# Designing a minibinder against a fungal methyltransferase

The target is a methyltransferase from Sordariomycetes, or possibly one domain of it.

Target sequence: MRYLFGSVADWPALFRQAHRACRPGGYVESFEASCVIDSDDGSVAPGSPMNEWGKVFHAAGKKFGRSFRVYEDELQRKGMEEAGFVDIEAWDFKCPLIPWPADPKLKEIGAFSRLALEQDVEGYVLFVWSQVMGWSPQQIHVYIAHLRKQLRDPHVHAFFRMRVVYGKKPETEEPEAGPAAAAAASASA

Starting binder: GDDFKEALEDLKERFREKLPKLADDGNAFEVLKEYFEELREIRRKHPDESDDSMFDLSMLYFKIFFNVLGELAAEALRDRRSPEDWDSLN

In silico complex, binder last:
């Protein structure tokens, strides 16, 4: 399961489906990202286009009932625990948005992510900003122009936070008529 | 309508099948570009879709972006042993 934020209305249900589909002793991997564009040194300034980006998508998630907060609210770990996965481990990393890192591999990743975002900024933004901010197309294109400028500023040390969560379905064990199944039936009342 | 949802589901399935092969091809950006072109065409062919449908289309941009980016990042991470290597991004 990978990068489903903004597409899922019910994260616990998704992990229950994954648990059902997983063989006993098998593993499920959930790879997700925060939509927040962040920096460690304050170079993604408050109020800048990159800083606004995550806030607008978080609000869009509430409006459309599809959370973008999978990373921030730890929905992967919580969903795996609730579904009955065990040996749950998580690993976080920062993925550069522009080619500011000195490490050649990270710089290449940043160059890719910048180009991928620049390729069609309008595709990410036009509909969502119109619905969340109520902005006209002209106001949105001004935002996009400022965002494109920020993407080309080499002093901006931007990244996305990513998280991989692994969980194991328990080895073969006859499920008893468990409190979880009974609780689910009772909750419908 | 139905044609719109079918077009999106077809694109999603083809993308899922292509994704594991991206490292082998070495053309990750061109593959991403082709899918974005397809999304633009789907939008052009279906101008009167609901707000939920248009939101779903916008989210496919994120899905494609992060899945491709995640494959590239996962390759870089295999060579790293410690979270500190990622903490400051020097």
């Amino acid at each position: 399961m990978r990068y489903l934020f903004g597409s899922v209305a019910d994260w616990p249900a998704l992990f229950r489906q994954a648990h059902r589909a997983c063989r006993p002793g098998g593993y499920v991997e959930s790879f997700e990202a925060s939509c927040v564009i962040d920096s460690d040194d304050g170079s993604v300034a408050p109020g800048s286009p990159m800083n606004e980006w995550g806030k607008v998508f978080h609000a869009a998630g509430k409006k459309f009932g599809r959370s973008f907060r999978v990373y921030e609210d730890e929905l992967q770990r919580k969903g795996m625990e609730e579904a009955g996965f065990v040996d749950i481990e998580a690993w976080d990393f920062k993925c550069p948005l522009i080619p500011w890192p000195a490490d050649p591999k990270l710089k290449e990743i940043g160059a890719f992510s910048r180009l991928a975002l620049e390729q069609d900024v309008e595709g990410y933004v036009l509909f969502v900003w119109s619905q969340v901010m109520g902005w006209s197309p002209q106001q949105i294109h001004v935002y996009i122009a400022h965002l494109r400028k920020q993407l080309r500023d080499p002093h901006v040390h931007a990244f996305f936070r990513m998280r991989v969560v692994y969980g194991k379905k328990p080895e073969t064990e006859e499920p008893e008529a468990g409190p979880a199944a009974a609780a689910a039936a009772s909750a419908s009342a | 309508g139905d044609d719109f949802k079918e077009a999106l589901e077809d694109l999603k399935e083809r993308f899922r099948e292509k994704l594991p092969k991206l490292a082998d091809d070495g053309n990750a950006f061109e593959v991403l570009k082709e899918y974005f072109e397809e999304l633009r065409e789907i939008r052009r062919k279906h101008p009167d879709e609901s707000d939920d449908s248009m939101f779903d289309l916008s989210m496919l941009y994120f899905k494609i972006f992060f899945n491709v980016l995640g494959e590239l990042a996962a390759e870089a991470l295999r060579d790293r042993r410690s979270p500190e290597d990622w903490d400051s991004l020097n």

Every structure and outcome here is a computer prediction, with nothing measured in a lab.

## 1. N67A and R80K

The binder's N67 rests against target Y3, and its R80 forms a salt bridge with target D103. Is N67A with R80K an upgrade?

No, it is predicted to be more of a sidegrade, so the starting binder remains the current lead. A67 lets go of Y3, while K80 keeps the bridge. The asparagine's contact seems dispensable.

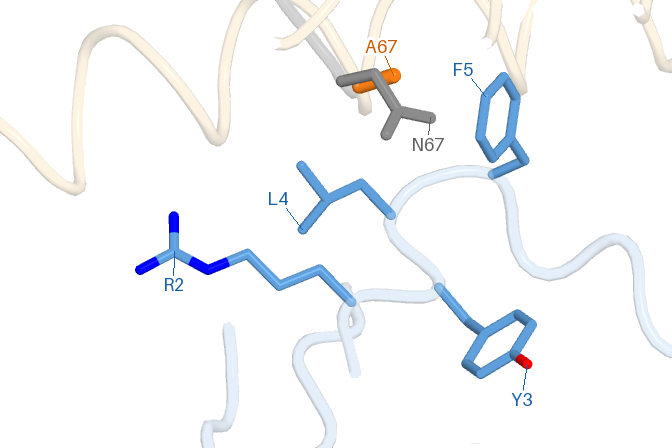
N67A beside target R2, Y3, L4 and F5, with the old side chain gray, the new one orange and target residues blue. Dashes in these pictures mark polar contacts in a single prediction; a bond that most other predictions lack is treated as absent in the text.

## 2. A28V and K33R

In the binder's second helix, A28 grazes target F112 and K33 lies against target Q119. Does the design with A28V and K33R bind less well than the current lead?

No, it is predicted to bind just as well, and the lead stays. V28 settles against F112 while R33 nearly leaves Q119, so a gain may offset a loss.

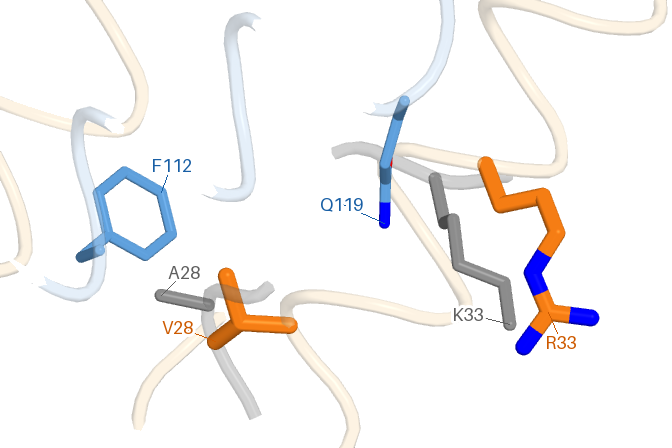
K33R and A28V with target F112 and Q119.

## 3. N67L and L69K

Binder N67 meets target Y3, and binder L69 sits among target C95, S113 and M162. True or false: a design with N67L and L69K would outperform the current lead.

False, it is predicted to underperform and is dropped. L67 touches target R2 and Y3. K69 keeps leucine's neighbors, adds target I109, and hydrogen-bonds to target S113 and the P96 backbone. Those bonds may not repay the cost of burying a charge, although neither mutation is tested alone.

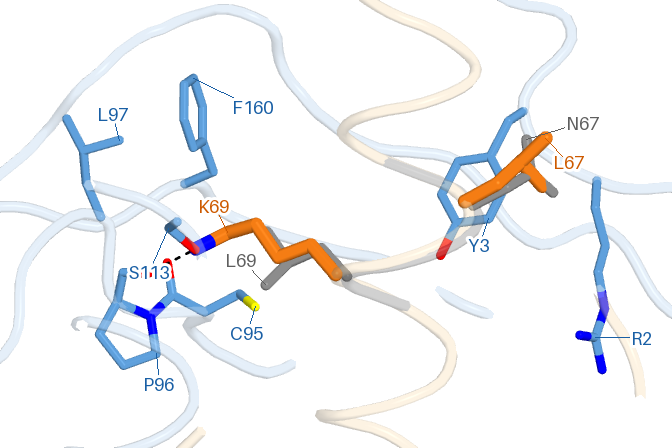
L69K and N67L among target R2, Y3, C95, P96 and S113.

## 4. S58V

S58, in the binder's third helix, only brushes target G123, F127 and V128. Is S58V an upgrade?

Yes, a predicted upgrade, and it becomes the current lead. V58 nestles against target Y124, F127 and V128, although binder M59 loses target F57. A branched, nonpolar side chain probably fills this greasy patch better than a small hydroxyl-bearing one.

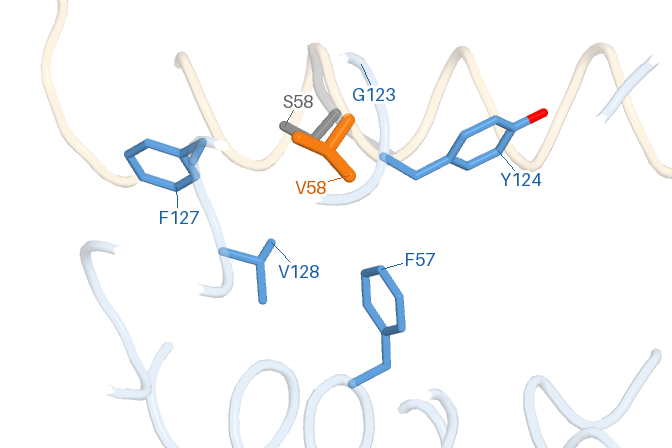
S58V with target F57, G123, Y124, F127 and V128.

## 5. D87Q

In the binder's tail, D87 now makes only glancing contact with target K94. Does the D87Q design bind less well than the current lead?

No, its computed binding is about equal, and D87 stays. Q87 forms a hydrogen bond to K94 involving the backbone. The negative charge apparently contributes little here.

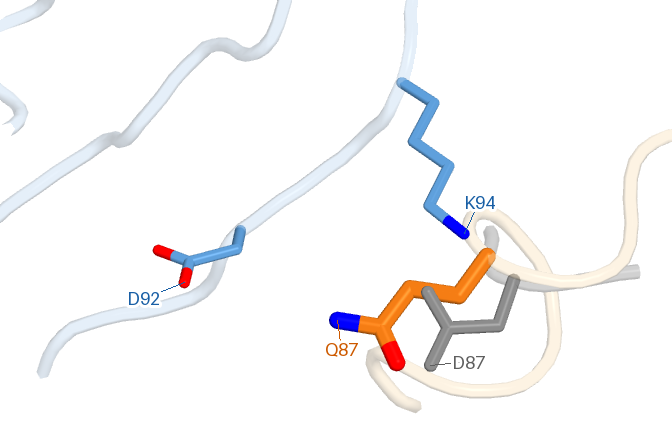
D87Q near target D92 and K94.

## 6. R43K and F62R

Binder R43 skims target E122 and G123, while binder F62 is surrounded by target F5, W53, F57, F68 and Y124. True or false: R43K with F62R would outperform the current lead.

False, the pair is predicted to underperform badly and is discarded. No reliable bound arrangement emerges, so there are no new contacts to inspect. Putting a charge into an aromatic pocket is a likelier cause than the mild swap at position 43.

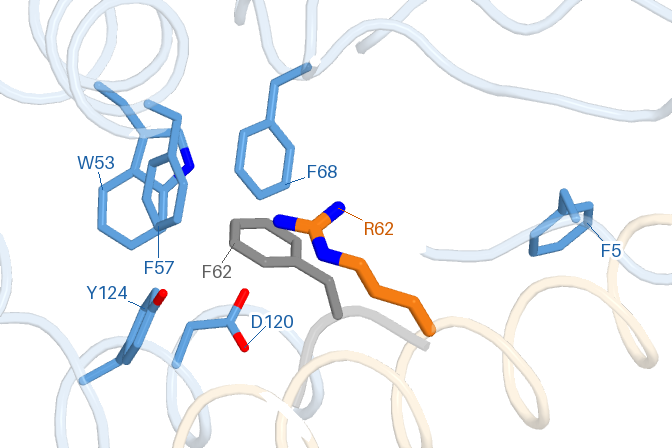
F62R with target F5, W53, F57, F68, D120 and Y124.

## 7. L72G and A76V

Binder L72 leans on target F112, and binder A76 on target K105. Is L72G with A76V an upgrade?

No, a large predicted downgrade, and neither is kept. V76 adds target L106, but G72 loses F112 and scarcely reaches target I109. Contacts along the binder's second helix also slip. Glycine is the main suspect, since it removes a nonpolar side chain and tends to destabilize helices.

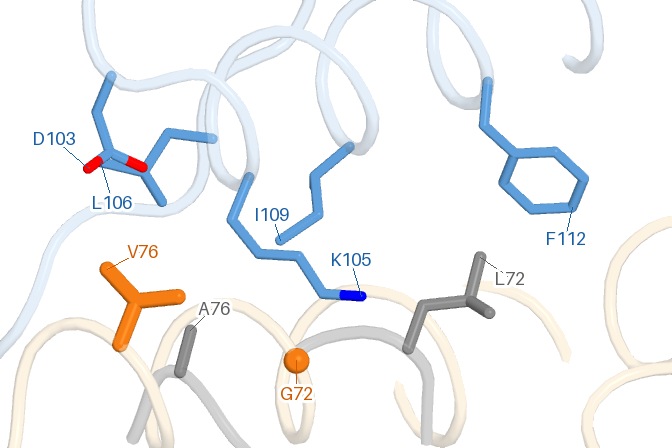
A76V and L72G with target D103, K105, L106, I109 and F112.

## 8. E9L

E9, in the binder's first helix, has no lasting contact with the target. Does the E9L design bind less well than the current lead?

No, it is expected to bind just as well, and the lead is unchanged. L9 finds no steady partner either, presumably because it lies outside the interface.

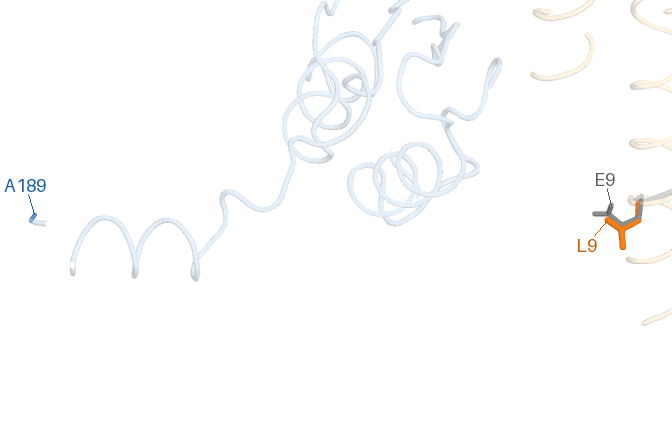
E9L with target A189.

## 9. K12R and W86L

Binder K12 makes no regular target contact, while W86 in the tail rests on target F93. True or false: K12R with W86L would outperform the current lead.

False, the prediction is a tie, so the lead stands. Neither R12 nor L86 holds on to the target, suggesting that the tryptophan's contact is not essential.

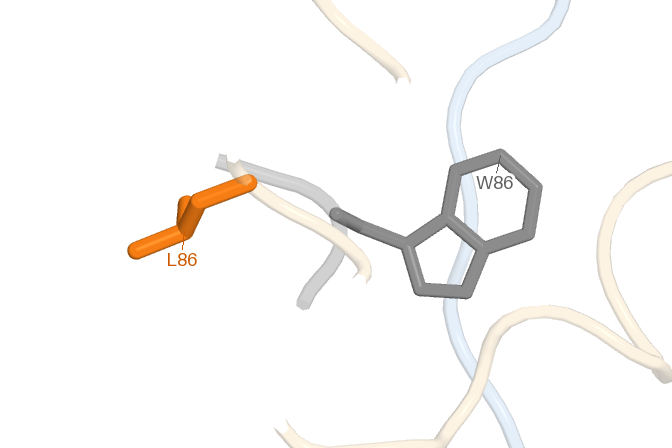
W86L, with the old binder laid onto the new pose and no target residue close enough to draw.

## 10. Y61R and L72I

Binder Y61 hydrogen-bonds to target D120 and lies along target G123 and Y124, while binder L72 touches target F112. Is Y61R with L72I an upgrade?

Yes, a computed upgrade, and both join V58 in the current lead. R61 keeps those neighbors, making a salt bridge with D120 and a backbone hydrogen bond with Y124. I72 still touches F112. The new charge pairing is a plausible explanation, but the two mutations' effects cannot be separated.

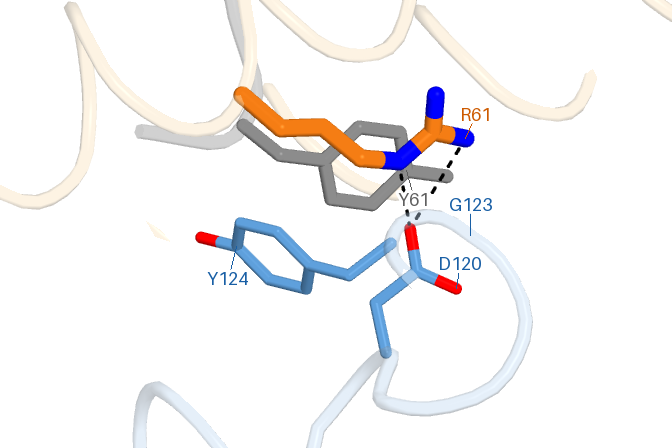
Y61R with target D120, G123 and Y124.

## 11. E13R and W86L

Binder E13 has no stable target partner, and binder W86 now lies against target K94 and L106. Does the design with E13R and W86L bind less well than the current lead?

No, just as well by prediction, and neither is adopted. R13 stays unengaged, and L86 meets target W100. Position 86 keeps changing partners, which suggests that it is loosely placed.

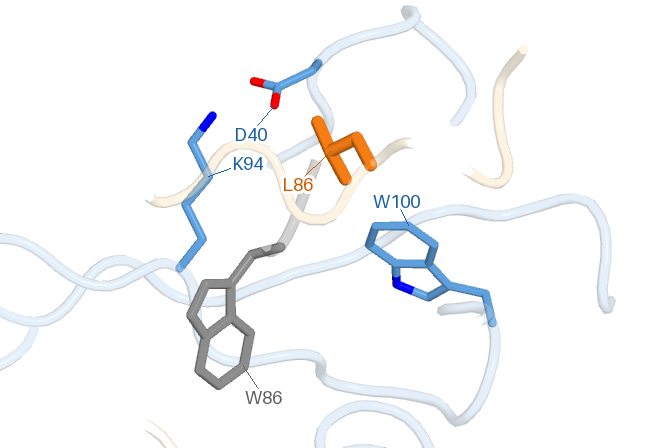
W86L near target D40, K94 and W100, with the old binder laid onto the new pose.

## 12. R61V and E71D

Binder R61 bridges to target D120 and touches target G123 and Y124, whereas binder E71 currently has no steady contact. True or false: R61V with E71D would outperform the current lead.

False, its predicted binding is far worse, and the lead holds. The binder can no longer be placed with confidence. Valine offers neither arginine's reach nor its charge, which probably matters more than shortening E71.

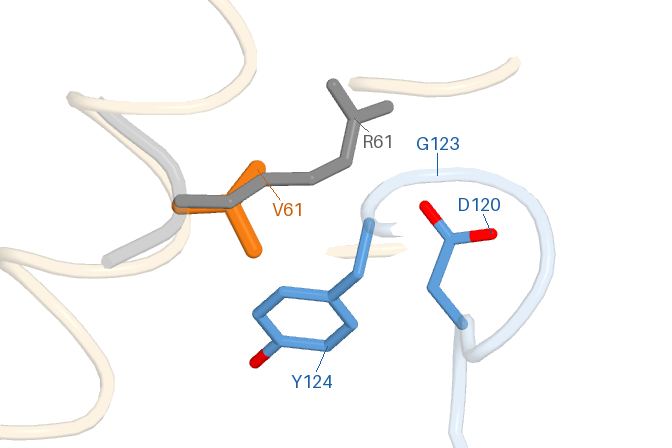
R61V with target D120, G123 and Y124.

## 13. L32P and K63E

Binder L32 contacts target F112 and A116, while binder K63 has no consistent partner. Is L32P with K63E an upgrade?

No, a predicted sidegrade, which is not carried forward. P32 keeps both contacts, and E63 just reaches target Y3. Proline usually disrupts a helix, and the contacts do not explain why it passes here.

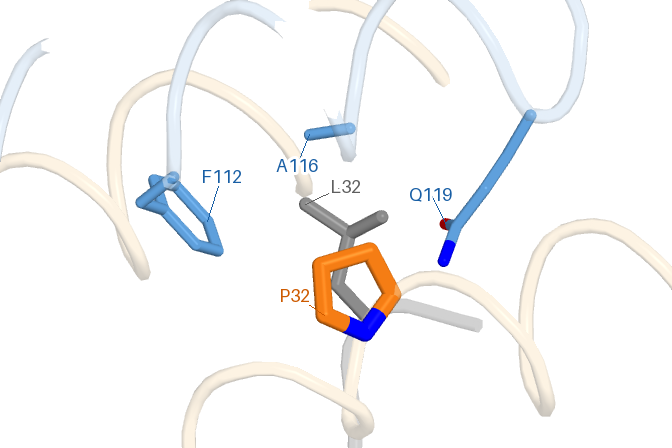
L32P with target F112, A116 and Q119.

## 14. F29Y and R61A

Binder F29 sits against target F112 and L115, and binder R61 engages target D120, G123 and Y124. Does the design with F29Y and R61A bind less well than the current lead?

Yes, far less well in the prediction, so it is set aside. Y29 adds target A116, but A61 loses the salt bridge and only grazes Y124. Both designs that remove R61 fall sharply, pointing to the arginine, though each carries a second mutation.

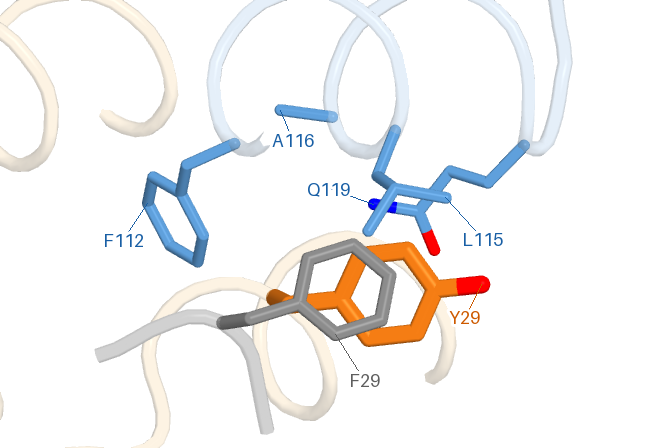
F29Y with target F112, L115, A116 and Q119.

## 15. M59I and N67S

Binder M59 touches target F68, and binder N67 touches target Y3. True or false: M59I with N67S would outperform the current lead.

True, it is predicted to do so, and both mutations enter the lead. I59 contacts target R66 as well as F68, while S67 releases Y3. Isoleucine may fit more snugly. Releasing Y3 brings no gain in the first design, but a contribution from serine remains possible.

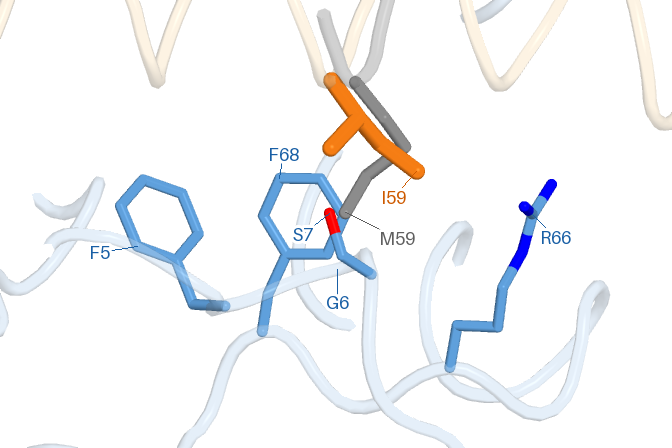
M59I with target F5, G6, S7, R66 and F68.

## 16. D51F

Binder D51 lies against target F64 and F127. Is D51F an upgrade?

No, it is modelled as more of a sidegrade, and D51 stays. F51 keeps both aromatic neighbors and adds target Q131. Contacts lost by binder K33, F65 and L69 may cancel the benefit.

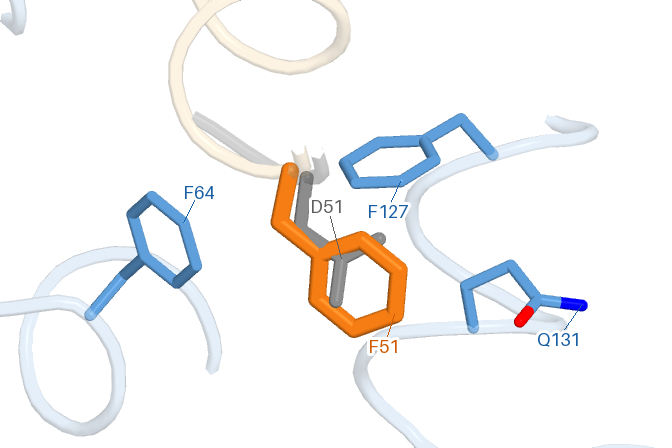
D51F with target F64, F127 and Q131.

## 17. F66L

Binder F66 fits against target F5, A33 and F160. Does the F66L design bind less well than the current lead?

Yes, it is predicted to bind less well, so F66 is retained. L66 touches the same residues, but the binder shifts and its R61 loses the hydrogen bond with target Y124. The larger, flat ring may help seat the whole helix.

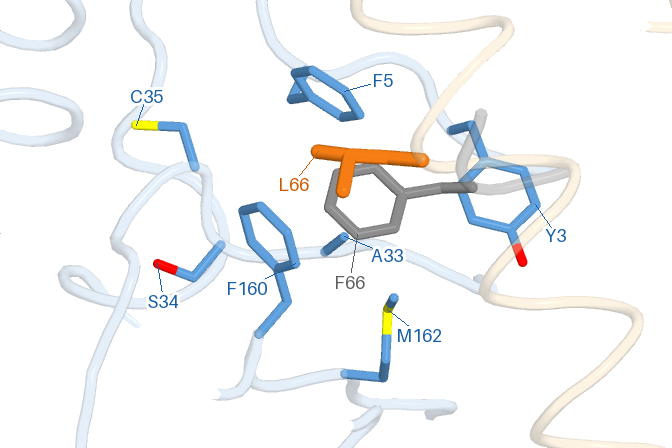
F66L among target Y3, F5, A33, F160 and M162.

## 18. L89I

L89, in the binder's tail, touches target A102. True or false: the L89I design would outperform the current lead.

False, it is expected to underperform, and leucine stays. I89 keeps A102 and adds target W100 and P101, so the contacts do not account for the decline.

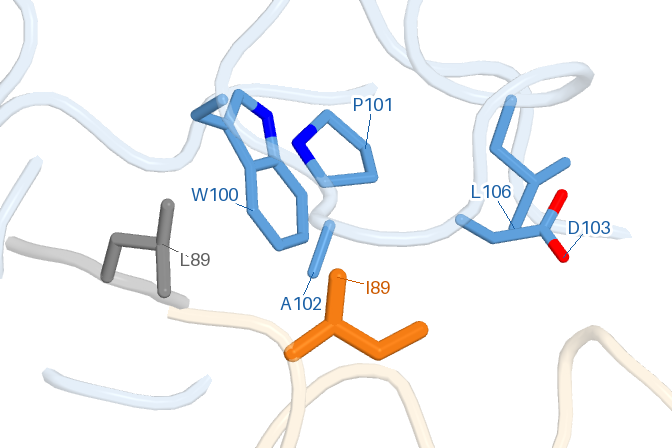
L89I near target W100, P101 and A102, with the old binder laid onto the new pose.

## What this target wants from a binder

The best overall is design 15, which carries S58V, M59I, Y61R, N67S and L72I. It is predicted to bind far better than the start, with a confidently modelled interface.

Final binder: GDDFKEALEDLKERFREKLPKLADDGNAFEVLKEYFEELREIRRKHPDESDDSMFDLVILRFKIFFSVLGEIAAEALRDRRSPEDWDSLN

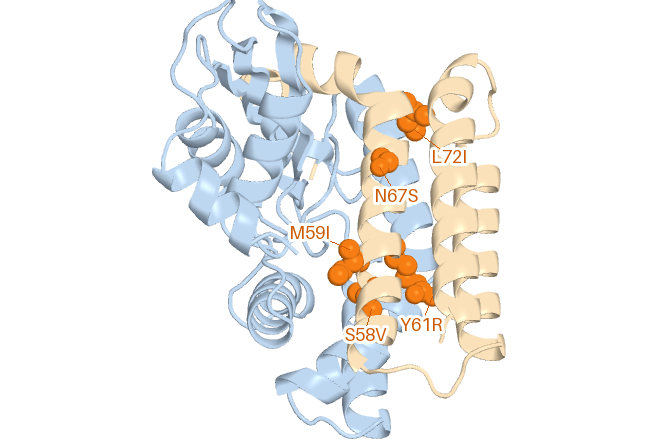
The final complex, with the target pale blue, the binder pale orange and side chains that differ from the start as orange spheres.

The predictions favor a mostly nonpolar face on the binder's third helix: F62 in the pocket lined by target F5, W53, F57, F68 and Y124, an aromatic ring at 66 against target F160, and valine at 58 beside target V128. Isoleucine suits binder positions 59 and 72, and leucine suits 69, though that evidence comes from paired mutations. Alongside this face, the predictions favor a long, positive side chain at 61 to pair with target D120. Binder F55 and F65 also make broad contact, but are never varied.

The predictions argue against charges at binder positions 62 and 69, short side chains at 61, leucine at 66, glycine at 72 and isoleucine at 89. The mutations tried in the first helix and at 51, 86 and 87 make little difference, and extra contacts alone do not guarantee better predicted binding.